User: Which surface of the target does this nanobody cover? The target is a nucleotidyltransferase domain-containing protein from a Bacteroidota bacterium.

Target: MKKEDNNIAKRISESIRVIDSKAQILIFGSRARGDAKRESDWDILILTDYPVSTYIERSFRNNLFDLEIETGEVFSTFVYQKSVWNTKHKVTPIYRNIKKEGVRL

Starting nanobody: QVQLQESGGGLVQAGGSLRLSCAASGNSIRDYIVGWYRQAPGKEREFVAGIVGDETLYADSVKGRFTISRDNAKNTVYLQMNSLKPEDTAVYYCAAAKLRRAARYWGQGTQVTVSS

Predicted structure:
Amino acid sequence: MKKEDNNIAKRISESIRVIDSKAQILIFGSRARGDAKRESDWDILILTDYPVSTYIERSFRNNLFDLEIETGEVFSTFVYQKSVWNTKHKVTPIYRNIKKEGVRL
Amino acid sequence: QVQLQESGGGLVQAGGSLRLSCAASGNSIRDYIVGWYRQAPGKEREFVAGIVGDETLYADSVKGRFTISRDNAKNTVYLQMNSLKPEDTAVYYCAAAKLRRAARYWGQGTQVTVSS
Repeated sequence: MKKEDNNIAKRISESIRVIDSKAQILIFGSRARGDAKRESDWDILILTDYPVSTYIERSFRNNLFDLEIETGEVFSTFVYQKSVWNTKHKVTPIYRNIKKEGVRL
Repeated sequence: QVQLQESGGGLVQAGGSLRLSCAASGNSIRDYIVGWYRQAPGKEREFVAGIVGDETLYADSVKGRFTISRDNAKNTVYLQMNSLKPEDTAVYYCAAAKLRRAARYWGQGTQVTVSS
């Protein structure tokens, strides 16, 4: 990741951990690879130790909006229970891409 | 640079409706992340609703009652507020952030007062 992207990534981690201090957080896609364009979104994976409800997904997304308004960055968030991610999603292209290029925060 | 002007606030009875407008000048609002925030006396400013591209977001306290929308032709973002409650009483602010610019703009605010 680029140096200026590291500052944003740290703030993403802080915003998420206000909601869940034990969440596992990964950046993937162009920001993780270092080939992002100026207007590229941030692709964010959030893994929890509990089943993911619509309420918790909204809580993460809404909390990140404050950071979007402060920085002008756009976030795309993906929230899964860790056990479901590592079993049910293990065979998907997105899982394989994140294993290859993901940056754990 | 963008300038934001809120309008549409006022006094309304509980259960009533208002539509707030955030009119932008200087730049096209489509190039911005836009949010509505509110601040009641003695409280911190809090998120109400936001629009990022085609995605809309709402605080849990207003979900189902408020609707954010954007009209690019009028360069305006709206907040339709239905089923208003006294706890919705606040100064409502429009905020906009230009994509990837770390440049944030605020309007001056519009007062909404909901009487019981």

Reply: It covers a helix and the loops beside it. The structures and binding changes here all come from a model's predictions, not from measurement. Numbering runs sequentially along each chain, without an antibody scheme.

The target's helix presents Phe65 and Ile69, a hydrophobic patch among polar neighbors. Binder Ile33, Tyr37, Phe47, Val52 and Leu57 gather around Phe65, while CDR3 covers Ile69 and reaches the target's Arg38 and Glu73 loops. Each trial is compared with the reference, the best design so far.

User: What does V34T+I51A do, in CDR1 and CDR2?

Reply: Predicted affinity is essentially unchanged, so the starting design remains the reference. Both binder positions only graze target Phe65, and position 34 also brushes Ile69, before and after. Such marginal contact may explain why a polar threonine and a smaller alanine are tolerated.

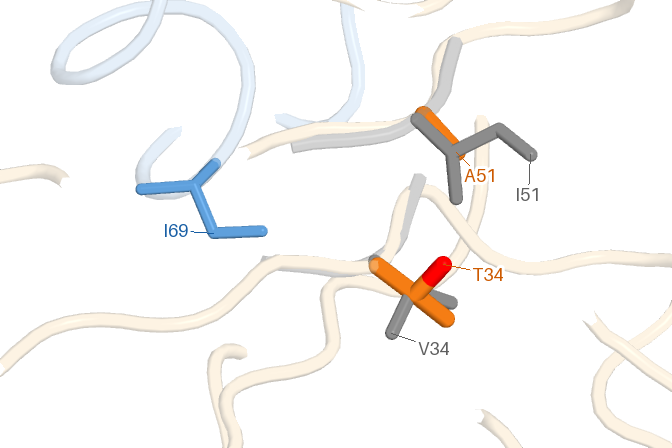
V34T+I51A near target Ile69, with old side chains in gray, new ones in orange and target residues in blue. Each close-up shows one of several predicted models, with close polar atoms joined by dashes; the discussion ignores those that don't recur across predictions.

User: And A95F, at the base of CDR3?

Reply: Computed binding goes down sharply. Binder Ala95 only skims target Ile69, and with phenylalanine the model finds no reliable arrangement of the complex. A light contact need not mean spare room, and the ring may simply not fit.

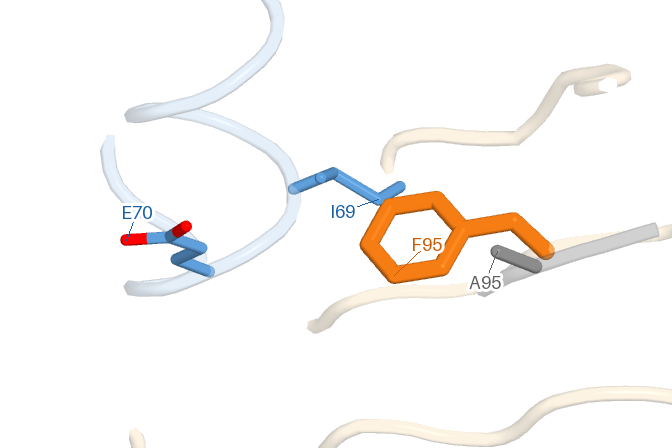
A95F overlaid on the reference pose, with target Ile69 and Glu70.

User: What about E55W+R101F?

Reply: This pair is expected to reduce affinity greatly. Binder Glu55 in CDR2 forms a salt bridge with target Arg61, while binder Arg101 in CDR3 lies against target Arg38 despite their like charges. The aromatics remove both the bridge and that possible repulsion, but the variant has no dependable pose, and their effects cannot be separated.

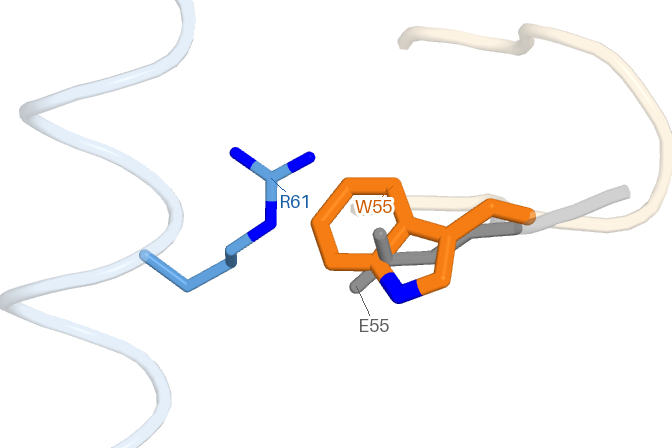
E55W overlaid on the reference pose, with target Arg61.

User: How does V52F fare in CDR2?

Reply: Predicted affinity falls steeply. Binder Val52 nestles against target Phe65 and Val74. Phenylalanine is also hydrophobic, yet the docking becomes uncertain, suggesting that this spot suits a compact side chain.

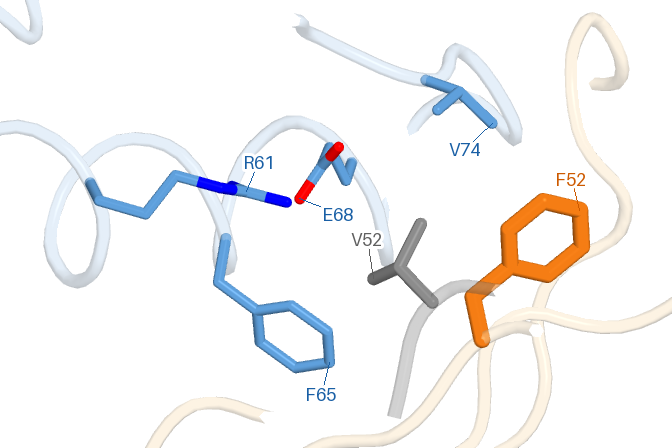
V52F overlaid on the reference pose, with target Arg61, Phe65, Glu68 and Val74.

User: What happens with E55W+R104H?

Reply: Computed binding goes down. Binder Trp55 makes no lasting contact in place of the salt bridge to target Arg61. In CDR3, His104 keeps the arginine's contact with target Ile69 and adds Glu70. The lost bridge is a plausible cause, though this trial doesn't isolate it.

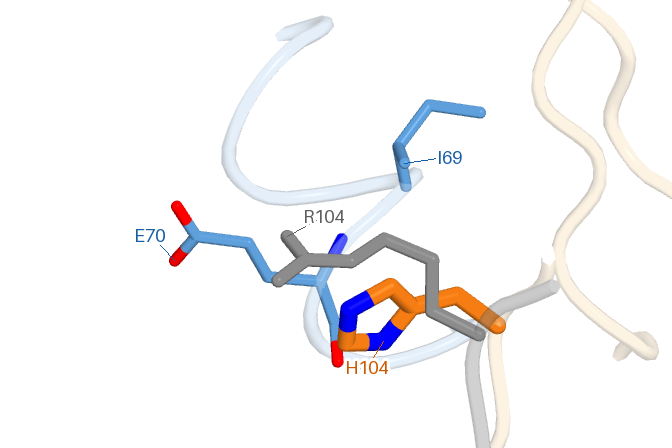
R104H beside target Ile69 and Glu70.

User: What if CDR2 takes G50N?

Reply: A large drop in affinity is predicted. Binder Gly50 lies at the edge of contact with target Phe65, and the asparagine variant cannot be placed with confidence. A polar amide may crowd the ring where glycine leaves space.

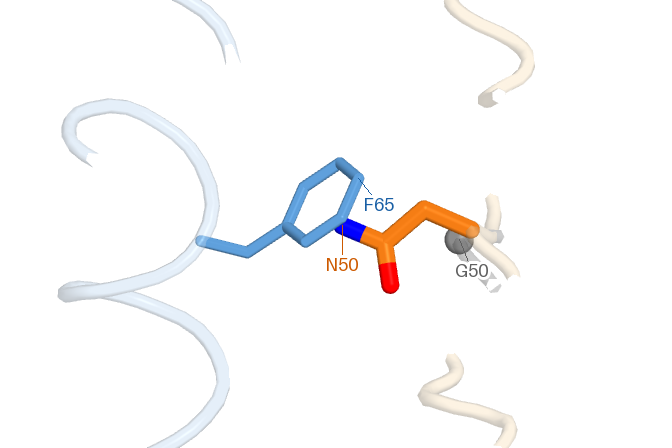
G50N overlaid on the reference pose, with target Phe65.

User: And A95W?

Reply: Predicted affinity falls heavily. Replacing the binder's small alanine near target Ile69 leaves the complex unresolved, as phenylalanine does. Both results suggest too little room for an aromatic ring.

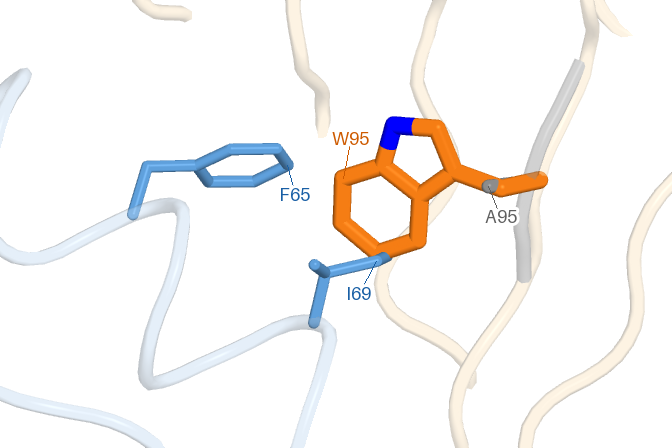
A95W overlaid on the reference pose, with target Phe65 and Ile69.

User: What does A102L do in CDR3?

Reply: It is expected to reduce affinity substantially. Binder Ala102 makes a backbone-to-backbone hydrogen bond with target Thr71. Leucine could in principle keep that bond, but no trustworthy pose emerges. Its bulk may prevent the backbones from approaching closely.

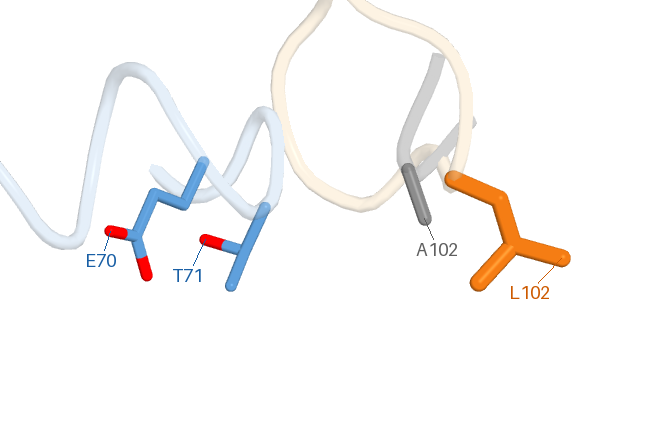
A102L overlaid on the reference pose, with target Glu70 and Thr71.

User: How about V52K+R100S?

Reply: Computed binding goes far down, and the binder's placement becomes unclear. Lysine brings charge to Val52's hydrophobic spot by target Phe65 and Val74. Binder Arg100 in CDR3 lies along target Arg38 and Glu39, hydrogen-bonds to the backbones of Arg38 and Gly72, and forms a salt bridge with Glu73, though it also sits near the positive Arg31. Serine has much less reach. Either replacement could be responsible.

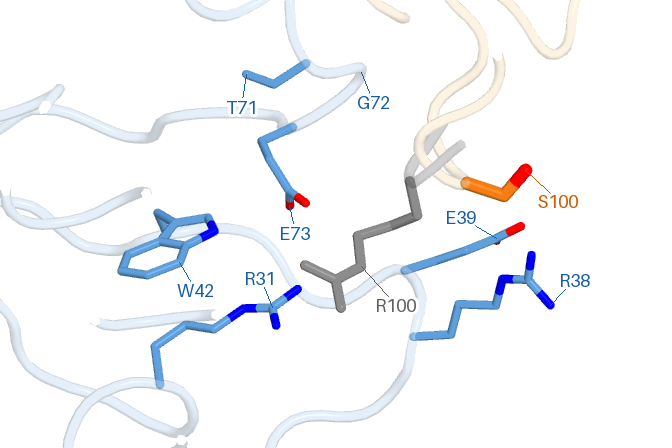
R100S overlaid on the reference pose, with target residues including Arg38, Glu39, Gly72 and Glu73.

User: And I33V+R100N?

Reply: Predicted affinity again falls a long way, with no convincing complex. Binder Ile33 in CDR1 touches target Phe65, Glu68, Ile69 and Gly72, so valine trims a well-connected side chain. Asparagine at binder position 100 may cover the target's Arg38 loop less well than arginine. The loss can't be assigned to either alone.

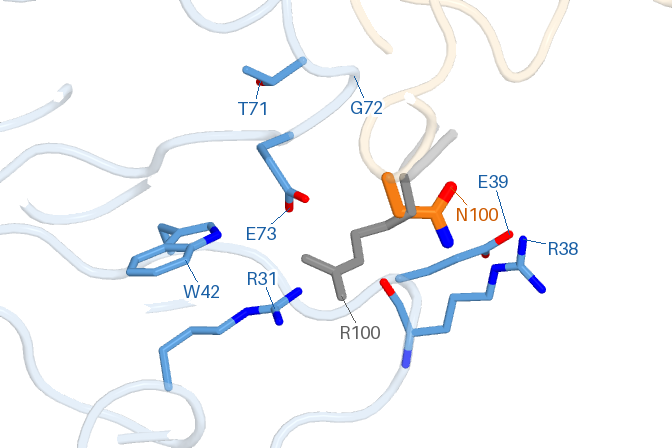
R100N overlaid on the reference pose, with target residues including Arg38, Glu39, Gly72 and Glu73.

User: What comes of G50E+Y58T, both in CDR2?

Reply: Together they are expected to reduce affinity severely, and the pose is left in doubt. Glutamate adds size and charge where binder Gly50 borders target Phe65. Binder Tyr58 bonds to target Asn62 through its backbone, which threonine could also do. Given G50N, position 50 is the likelier culprit.

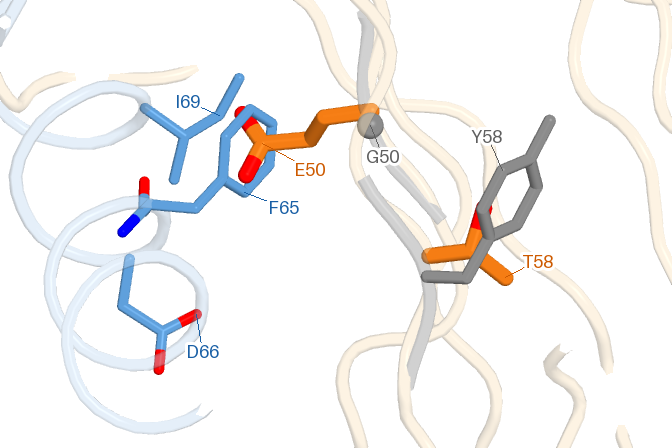
G50E+Y58T overlaid on the reference pose, with target Phe65, Asp66 and Ile69.

User: What about G50A?

Reply: Computed binding goes down drastically. Just one methyl group added near target Phe65 leaves the model unsure of the complex. Since every side chain tried here accompanies a large predicted loss, the binder probably needs glycine's small size or its backbone freedom.

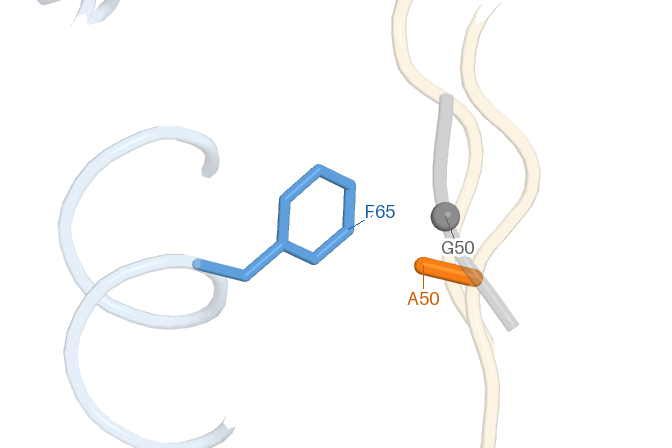
G50A beside target Phe65.

User: And R104G?

Reply: Predicted affinity holds about level, and the reference stays. Binder Arg104 rests against target Ile69, whereas glycine makes a backbone-to-backbone hydrogen bond with it. The arginine side chain seems dispensable, or the new bond makes up for it.

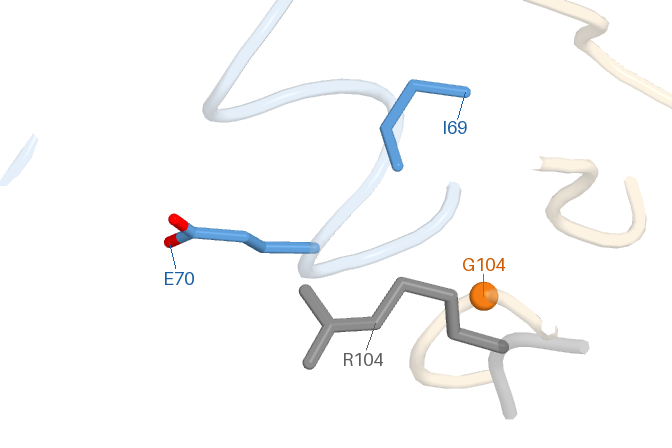
R104G beside target Ile69 and Glu70.

User: How does L57S+R104W do?

Reply: Predicted affinity falls markedly, and the binder has no well-defined position. Its Leu57 in CDR2 covers target Arg61 and Phe65, a nonpolar contact that serine would struggle to keep. Tryptophan at binder position 104 adds bulk near target Ile69. Lost packing, crowding or both could explain the result.

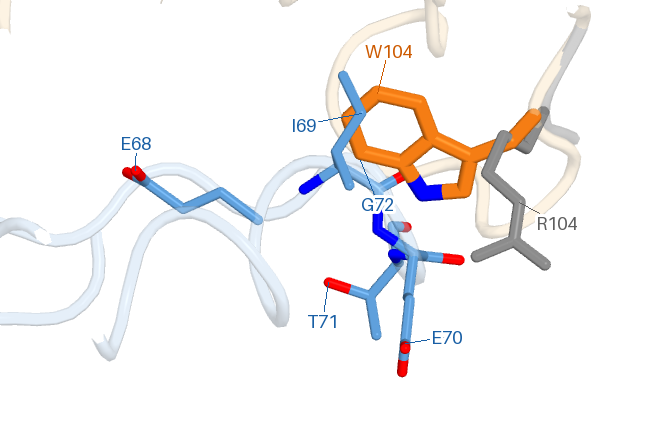
R104W overlaid on the reference pose, with target Glu68 through Gly72.

User: What does Y58T do alone?

Reply: Predicted affinity rises, and this variant becomes the reference. Binder Thr58 keeps the tyrosine's backbone hydrogen bond to target Asn62, so the contacts don't explain the gain. The result does strengthen the case that G50E causes the loss when the two are paired.

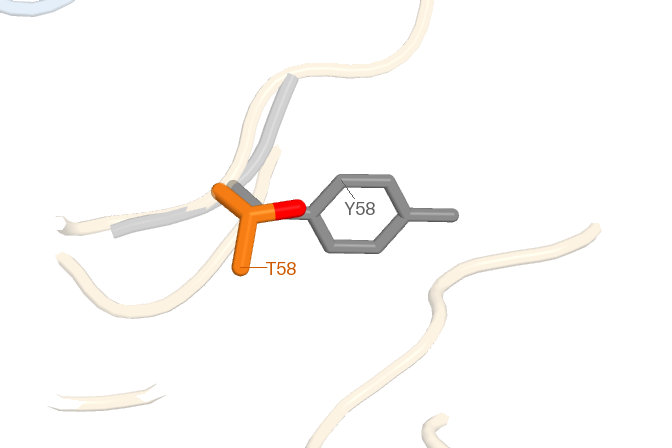
Y58T in close-up, with no target residue near enough to be drawn.

User: And adding E55W to that design?

Reply: Computed binding goes down sharply, so it isn't kept. Tryptophan cannot reproduce binder Glu55's salt bridge with target Arg61, and the docking turns unreliable. With E55W now isolated, all the trials containing it point the same way, though lost charge and added bulk could both matter.

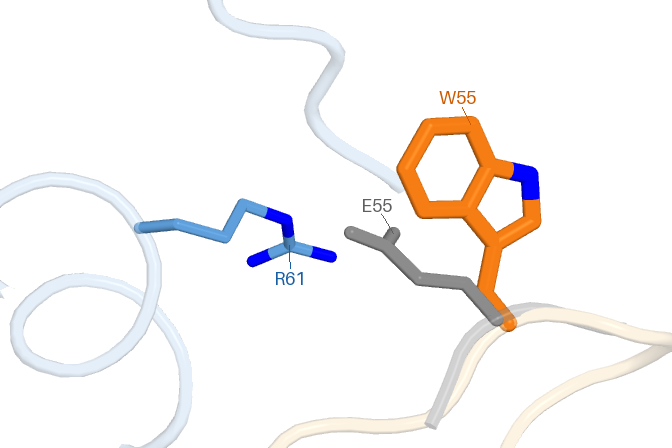
E55W overlaid on the reference pose, with target Arg61.

User: What about G53R+R100H?

Reply: This pair is expected to enhance affinity, and it becomes the reference. In CDR2, binder Gly53 has no persistent contact, while Arg53 forms a salt bridge with target Asp41 and leans on Val74.

In the Thr58 design, binder Arg100 bridges to target Asp41 and Glu73. His100 gives up both bridges, but also sheds the like-charge pairing with target Arg31. It still lies along Arg38 and Glu39, hydrogen-bonds to both their backbones, and keeps the backbone bond to Gly72. Arg53 may take over the pairing with Asp41 while histidine holds the loop, but neither replacement can be credited alone.

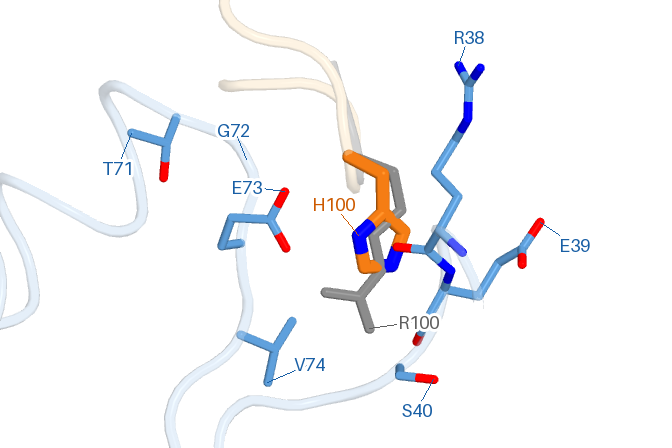
R100H with target Arg38 through Ser40 and Thr71 through Val74.

User: Which design is best overall, and what does this target want?

Reply: The best carries G53R+Y58T+R100H, with predicted affinity far above the start and a confidently modelled interface.

Final nanobody: QVQLQESGGGLVQAGGSLRLSCAASGNSIRDYIVGWYRQAPGKEREFVAGIVRDETLTADSVKGRFTISRDNAKNTVYLQMNSLKPEDTAVYYCAAAKLHRAARYWGQGTQVTVSS

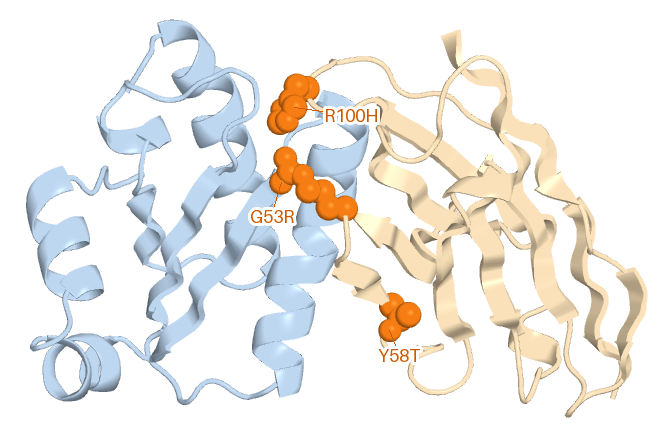
The whole final complex, with the target in pale blue, the binder in pale orange and the side chains that differ from the start as orange spheres.

The predictions favor a snug hydrophobic cover over target Phe65 and Ile69, supplied by binder Ile33, Tyr37, Phe47, Val52, Leu57 and Ala97. They also favor keeping Gly50, Ala95 and Ala102 small, and Val52 compact.

Around that center, the best design matches charges: binder Glu55 with target Arg61, binder Asp60 with target Arg58, and binder Arg53 with target Asp41. Binder Tyr37 hydrogen-bonds to target Asp66, and threonine is preferred over tyrosine at binder position 58. At binder position 100, arginine or histidine can lie along the target's Arg38 loop and bond to its backbone, with histidine tested only alongside Arg53.

Binder positions 34, 51 and 104 tolerate some change. The replacements to avoid, by these predictions, are aromatics at 52 or 95, tryptophan at 55, leucine at 102 and any side chain at 50. Shortening 33 or 57, or putting serine or asparagine at 100, also looks risky, though that evidence comes only from paired replacements.